Mutations in a minibinder against corrinoid adenosyltransferase

The target is corrinoid adenosyltransferase from Prevotellaceae.

Target sequence: MVVYTKRGDGGETSLGNGLRVAKDDVRIETNGELDELTSLLGIVTEYAAHDAVLQQQLMDVQQLLMQLMAHVADDTRTVDNAAFEAKVREMERYIDANSPRHAFCFVRPGGNLLTAHLHYARAKTRTCERRLWSLQRTQPISSCCLQFINRLSDFLYVAALQAR

Starting binder sequence: GLSRRERLERLLRRFDRALRRFEDLGGLDDDALRAVEDAYLELYDFFQYSPPRNAAEFRLFRAARNRAFAAMRAYEERRRRRAQ

Modelled complex:
């Protein structure tokens, strides 16, 4: 959803407005990517119907992603840093417990729908992370949010390996 | 041109230099933190295109990642304390 805000002083030209529109577009594009990821995780959650633990983990992630999207749209809206930090630790425990020691090759998508969608979500998460790093150059994004997105891609990768 | 190993080694040295400078300037310099973040992002991009090939490379990337996030957290805490 594009939200146009009036920027600049009363006498400035359209060139100034064009630059400010470009900055707002970066926020909108980032939230578009995050919204797509959140929606995709909703689909993954349905495919994970036989794994109630994974479903709950994915729903928790979706809640935090929605909080992050609100913060991206308006940086005066705070995030629950403790909740992000706790989820990072939870994902790290899962990754550590379930990682093969030498699983460095990229697993081909496919084989079953849960695995395929988890890999798609993993790839989308990396796109979201890159967008957030770029956005952070012009507005504050807390380190716990960046760490959350970073760990989420690893979590989804390991979950995809487990779901095979 | 440089081999993949040589490119990775160069990126790791740049990251290490950026982190040392950040700490040498007291962990509060905005430009120094930016340099740490940029150097980390170069490593991130390198490994996104060319995943770690062995356990040693994985450990190097993980260590750099942990140090980068630790630097960002330290910067945030130091700024908060100064604002009090």
């Amino acid at each position: 959803m594009v939200v146009y805000t009036k920027r600049g002083d009363g006498g400035e030209t359209s060139l100034g407005n064009g630059l400010r529109v470009a900055k707002d577009d970066v926020r909108i594009e980032t939230n578009g990517e995050l919204d797509e990821l959140t929606s995709l995780l909703g689909i993954v959650t349905e495919y994970a119907a036989h794994d109630a633990v994974l479903q709950q983990q994915l729903m928790d992630v979706q809640q935090l992603l929605m909080q992050l999207m609100a913060h991206v749209a308006d940086d005066t809206r705070t995030v629950d840093n403790a909740a992000f930090e706790a989820k990072v630790r939870e994902m790290e425990r899962y990754i550590d417990a379930n990682s093969p020691r030498h699983a460095f090759c990229f697993v081909r998508p496919g084989g079953n729908l849960l695995t395929a969608h988890l890999h798609y979500a993993r790839a989308k998460t990396r796109t979201c992370e890159r967008r957030l790093w770029s956005l952070q150059r012009t507005q504050p994004i807390s380190s716990c949010c960046l760490q959350f997105i970073n760990r989420l891609s690893d979590f989804l990768y390991v979950a995809a390996l487990q779901a095979r | 041109g440089l081999s993949r190993r040589e490119r990775l080694e160069r990126l790791l040295r740049r990251f290490d230099r950026a982190l040392r400078r950040f700490e040498d300037l007291g962990g509060l310099d905005d430009d120094a933190l930016r340099a740490v973040e940029d150097a980390y992002l170069e490593l991130y991009d390198f490994f996104q295109y060319s995943p770690p090939r062995n356990a040693a490379e994985f450990r190097l990337f993980r260590a750099a990642r942990n140090r980068a996030f630790a630097a960002m957290r330290a910067y945030e805490e130091r700024r908060r304390r100064r604002a009090q």

The structures and binding effects described here, however plausible, are computed and not measured.

The first mutant of the binder combines D29G and M72L. D29 lies in a loop with no lasting hold on the target, while M72, in helix 3, rests against target W133. Checked in silico, the pair looks like a downgrade, and the starting design remains the incumbent, the best design so far. The mutant cannot be placed on the target with confidence. Branched leucine may fit the tryptophan less well than flexible methionine, or glycine may loosen the loop.

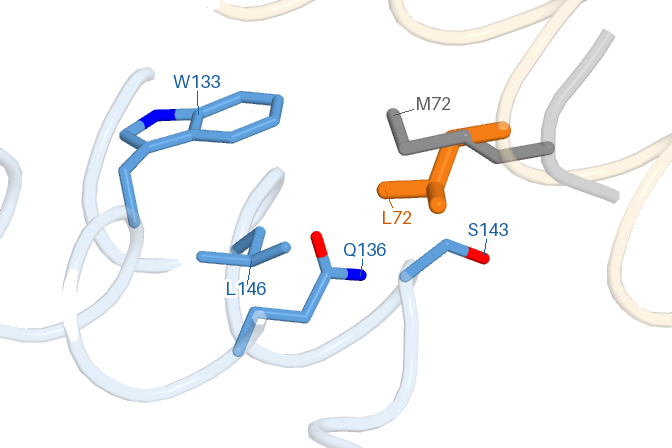
M72L beside target W133, Q136, S143 and L146, with the old side chain in gray, the new one in orange and the target's residues in blue. In every panel, a dashed line is a polar contact in that particular model; the text follows the consensus of the predictions, so the two can differ.

The next mutant carries Y44F, R53Q and R65Q. Y44, in helix 2, lies against target E129 and hydrogen bonds to it, and loop residue R53 makes no regular contact. R65, in helix 3, hydrogen bonds to target N150 and forms a salt bridge with D154, but sits close to the similarly charged R151. Predicted affinity after these mutations is improved, and the mutant becomes the incumbent. F44 packs against target E129 and R130, Q53 grazes F104, and Q65 only brushes the old partners of R65. The ring may suit the aliphatic stems of charged side chains without needing a hydroxyl, and glutamine may relieve repulsion from target R151, though no mutation is tested alone.

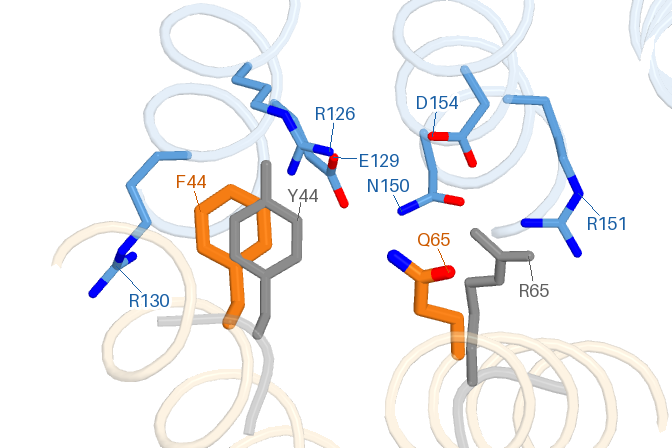
Y44F and R65Q with target R126, E129, R130, N150, R151 and D154.

Here F58A, L60E and R62K, all in helix 3, are examined. In the incumbent, neither F58 nor L60 keeps a contact with the target, while R62 pairs with target D154 near R151. Modelled binding is diminished, and the mutations are dropped. K62 keeps the salt bridge, A58 meets target F104, and E60 touches nothing consistently. Binder Y40 loses its hydrogen bond to target N150, which suggests an indirect disturbance, but the contacts do not reveal its source.

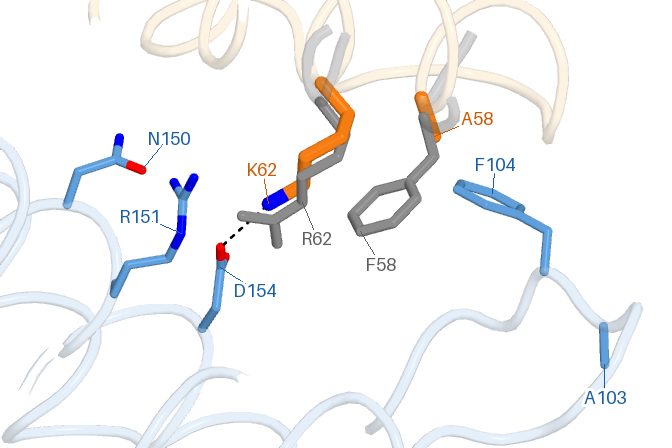
R62K and F58A with target A103, F104, N150, R151 and D154.

F44Q replaces the ring lying on target E129 and R130, and Q65R restores arginine where glutamine skims target N150, R151 and D154. Compared with the incumbent, the pair produces much looser predicted binding and is discarded. No reliable pose emerges. Since the starting design docks with R65, loss of the aromatic ring is the likelier cause, although renewed repulsion from target R151 could contribute.

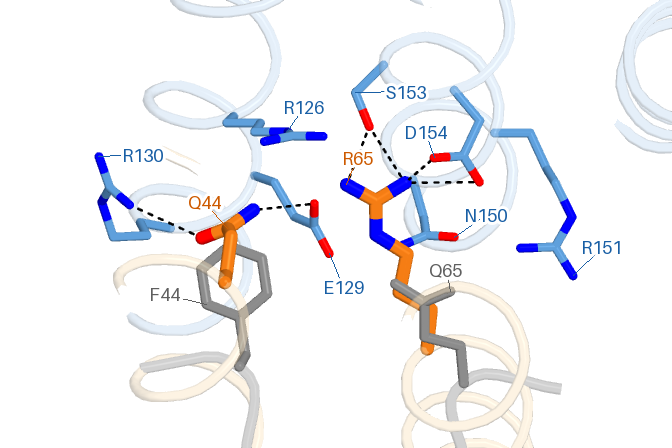
Q65R and F44Q with target R126, E129, R130, N150, R151 and D154.

R34K alters a helix 2 residue close to the like charge of target R137, and N54S alters a loop residue that grazes target F104. With these two, computed binding suffers, and the incumbent stands. K34 is still near target R137, and S54 still grazes F104. Binder M72 gains contact with target L146, while binder E37 loses its hydrogen bond to target Q136. That loss may matter, but such small changes explain the result poorly.

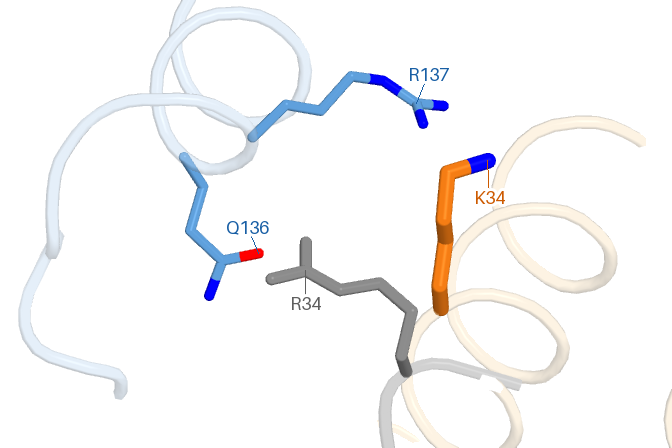
R34K beside target Q136 and R137.

R34K now comes with F61R. R34 again starts near target R137, and F61, in helix 3, has only a glancing contact with target R126. Applied to the incumbent, the pair is predicted to favor binding, and both mutations are carried forward. The pose shifts, and K34 no longer engages the target. R61, though near target R126, forms salt bridges with E129 and D154 and hydrogen bonds to S153 and the backbone of N150. Binder F47 and P51 reach target R122, while binder E37, D38 and Y40 give up polar contacts. A long cation plausibly suits this acidic patch better than a phenyl ring, though the effect of R61 is not isolated.

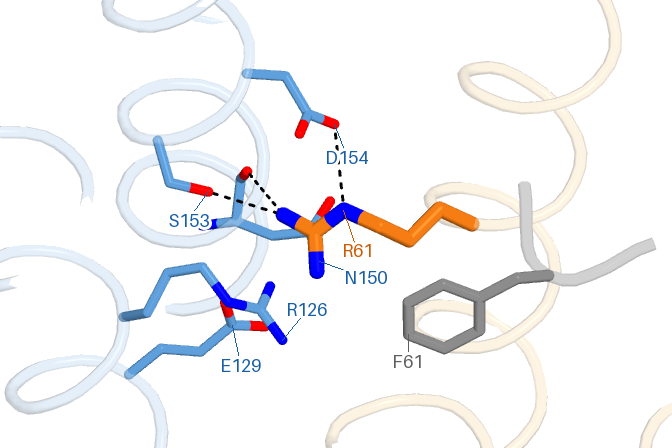
F61R among target R126, E129, N150, S153 and D154.

The following mutant combines L41F, R61P and R62V. L41, in helix 2, lightly touches target R130 and W133. R61 bridges target E129 and D154, and R62 now lies against target E92 and R151 and pairs with D96. In silico this looks like a large downgrade, and it is set aside. The mutant has no dependable placement. Neither proline nor valine can form salt bridges, and proline probably distorts helix 3. The added bulk at 41 cannot be judged separately.

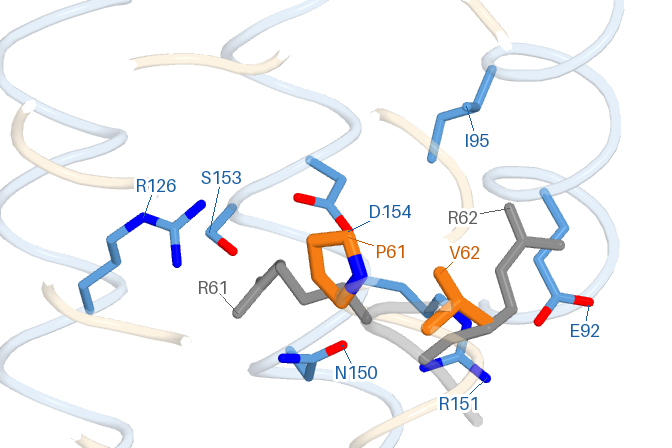
R62V and R61P with target E92, I95, R126, N150, R151 and D154.

A55P changes a residue early in helix 3 that brushes target S99 and P100, and R62N replaces the partner of target D96. Expected affinity after the pair is sharply reduced, so neither is kept. In a shifted pose, P55 grazes target R101 and N62 only just reaches R151. Binder F47 and P51 lose target R122, although binder D38, L41 and Q48 gain contacts. Short, neutral asparagine probably cannot stand in for arginine here, but the proline may share responsibility.

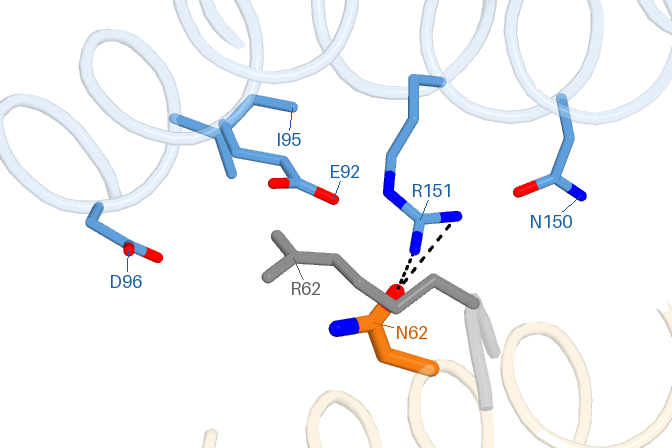
R62N with target E92, I95, D96, N150 and R151.

Next, R61Q, R62E and A68N are examined together. The two arginines pair with target E129, D154 and D96, and A68, in helix 3, sits against target W133. Predicted binding is greatly diminished, and the incumbent is retained. No trustworthy pose is found. A likely reading is that the salt bridges vanish, E62 faces an acidic surface, and a polar amide intrudes beside the tryptophan.

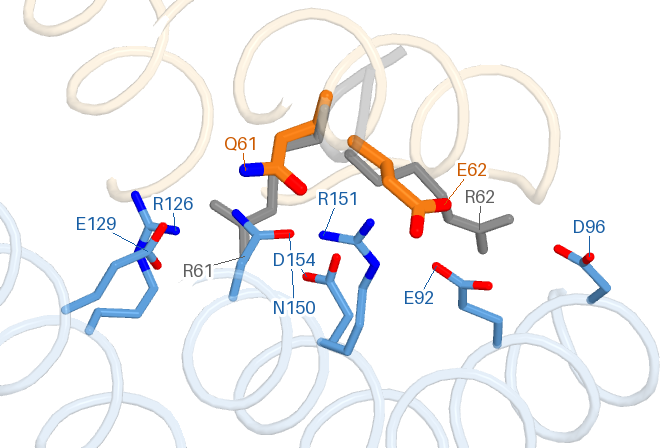
R61Q and R62E, with the mutant laid onto the earlier design's pose, near target E92, D96, R126, E129, R151 and D154.

Another mutant joins A55P, F58A, R61Q and R73D. A55 brushes target S99 and P100, and F58 now nestles against target I95, S99, D154, Y157 and V158. R61 pairs with target E129 and D154, while R73, in helix 3, has no lasting partner. Compared with the incumbent, the set produces roughly equivalent modelled binding and is not adopted. The binder takes a different pose, with positions 55, 58 and 61 disengaged and D73 forming a salt bridge to target R137. The tie probably reflects another way of docking, so it says little about those residues in the incumbent's pose.

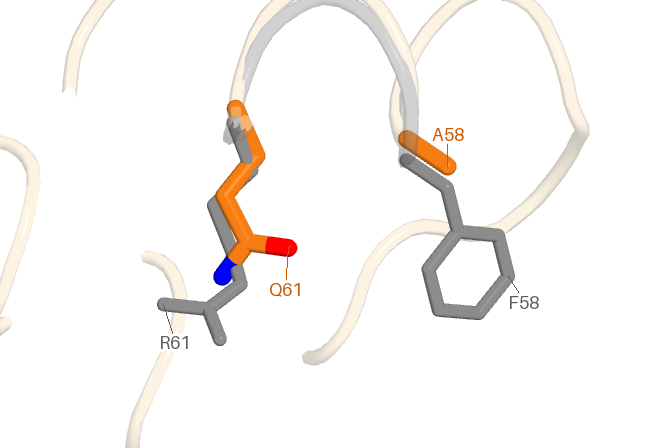
F58A and R61Q, with the old binder laid onto the new pose and no target residue close enough to be drawn.

Q48S shortens a helix 2 side chain that leans on target R126. With this single mutation, predicted binding improves, and the mutant becomes the incumbent. S48 hydrogen bonds to target R126, while binder M72 loses contact with target R137. The small hydroxyl seems well placed to accept a hydrogen bond from the arginine, and it has less flexibility to surrender than glutamine.

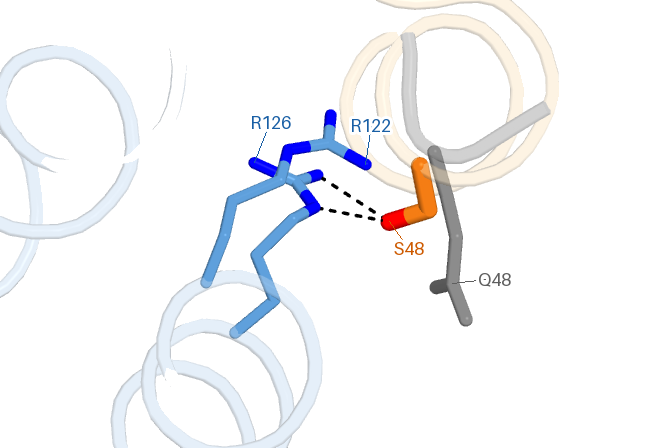
Q48S beside target R122 and R126.

E37V replaces a helix 2 glutamate in light contact with target W133 and R137. Applied to the incumbent, it strongly disfavors computed binding and is rejected. V37 finds no steady partner. Binder F47 and P51 lose target R122 and binder A68 leaves W133, despite new contacts from binder Y40 and F69. In this setting valine may remove a useful attraction to target R137 without supplying any packing in return.

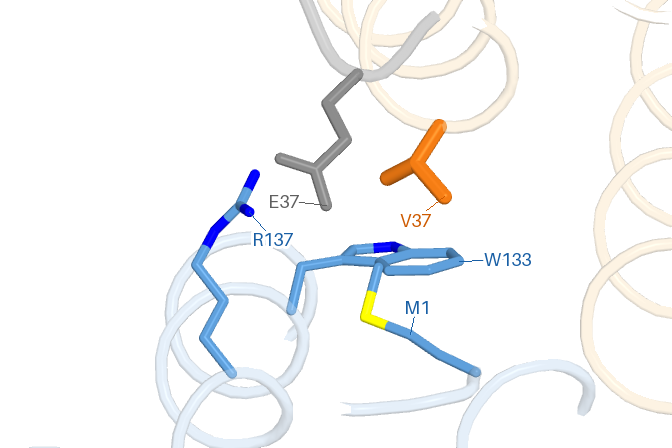
E37V with target M1, W133 and R137.

F44H and F58W exchange both phenylalanines for other rings. F44 lies across target R126, E129 and R130, with its backbone hydrogen bonded to R126, and F58 occupies the patch around target I95, Y157 and V158. Checked in silico, the pair looks like a major downgrade, and the incumbent stays. The pose shifts, H44 hydrogen bonds to target E129 but leaves R126 and R130, and W58 lies on target F104 and D154. Binder R61 loses its salt bridge to target E129. Histidine may be too small and polar for its site, or tryptophan too large.

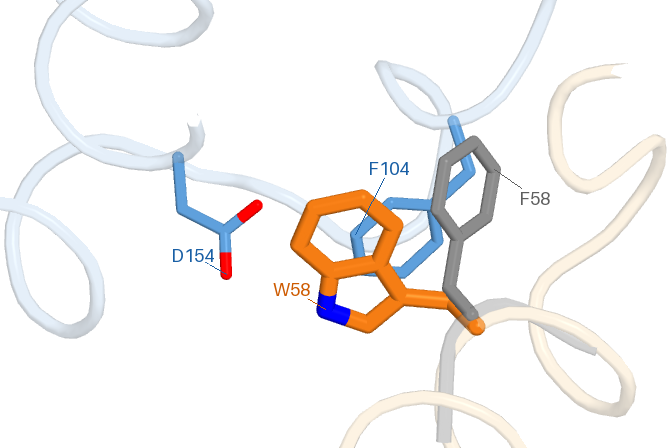
F58W, with the old binder laid onto the new pose, beside target F104 and D154.

A55E places a charge where alanine skims target S99 and P100. Predicted affinity after this mutation is reduced, and it is not retained. E55 packs against target S99, but binder R61 no longer packs on target D154, and binder F69 leaves target Q136. The longer side chain may nudge helix 3, or its charge may sit poorly near target D96.

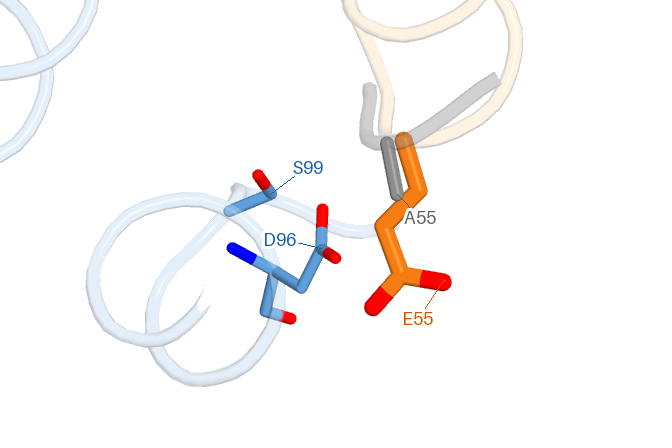
A55E near target D96 and S99.

Here A32L, E37V, N54S and A55E are examined as a set. A32, in helix 2, has no regular target contact. E37 lightly touches target W133 and R137, and N54 and A55 brush target S99 and P100. Modelled binding is enhanced, and the mutant becomes the incumbent. The pose shifts so that V37 packs against target W133, Q136 and R137, while S54 and E55 graze F104 and L32 stays uninvolved. Binder K34 and D38 engage target R137 and binder L41 meets R130, as hydrogen bonds from binder Y40, F44 and F47 lapse. E37V and A55E each lower predicted binding alone, so their value depends on context. The shift plausibly gives valine a surface to cover and moves the glutamate away from target D96, but which mutation drives it is unknown.

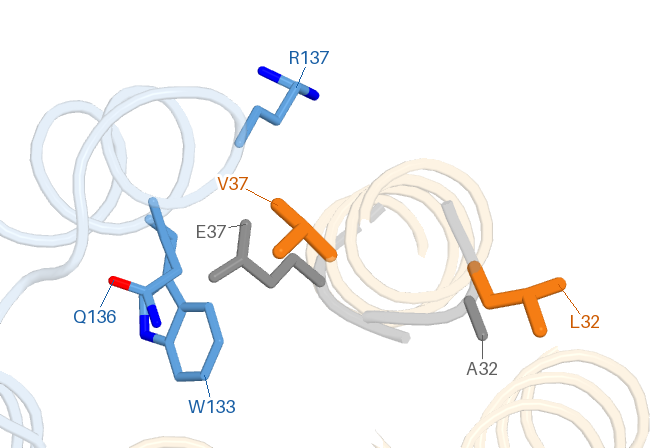
E37V and A32L, with the old binder laid onto the new pose, near target W133, Q136 and R137.

This mutant is the best design overall, with a confidently modelled interface and far better predicted binding than the start. It carries A32L, R34K, E37V, Y44F, Q48S, R53Q, N54S, A55E, F61R and R65Q.

Final binder sequence: GLSRRERLERLLRRFDRALRRFEDLGGLDDDLLKAVVDAYLELFDFFSYSPPQSEAEFRLRRAAQNRAFAAMRAYEERRRRRAQ

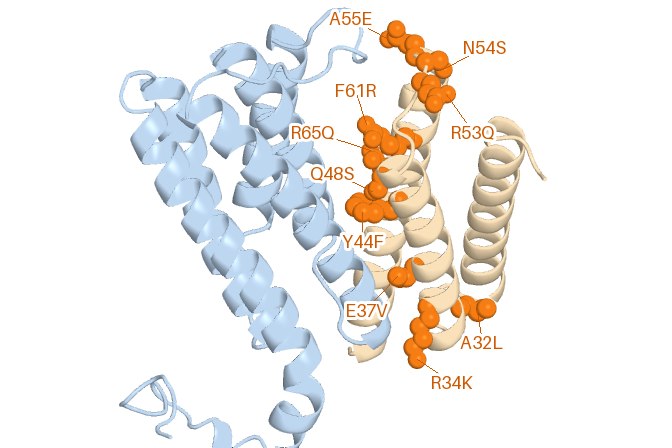
The whole final complex, with the target in pale blue, the binder in pale orange and side chains that differ from the start as orange spheres.

The predictions favor a binder that surrounds target W133 with nonpolar surface from helices 2 and 3, supplied by V37, Y40, L41, A68, F69 and M72, with the last two also reaching target L146. Valine at 37 is favored only in a pose that lets it pack. Position 44 appears to suit phenylalanine, lying across target R126, E129 and R130, and phenylalanine at 58 meets target F104.

Around this core, the favored design answers the target's charges. Binder D38 and D45 pair with target R137 and R130, and binder R62 and R73 with target D154 and E85. Serine at 48, the only improvement shown by a lone mutation, hydrogen bonds to target R126. Neutral glutamine at 65 and arginine at 61 both arrive in improved mutants, although the salt bridges of R61 are absent from the final pose.

The predictions discourage polar replacements at 44 or 68, proline in the middle of helix 3, and loss of arginine at 62, with the caution that each appears only alongside other mutations. They also favor judging mutations in combination, because a side chain that is a liability in one pose can belong to the best design in another.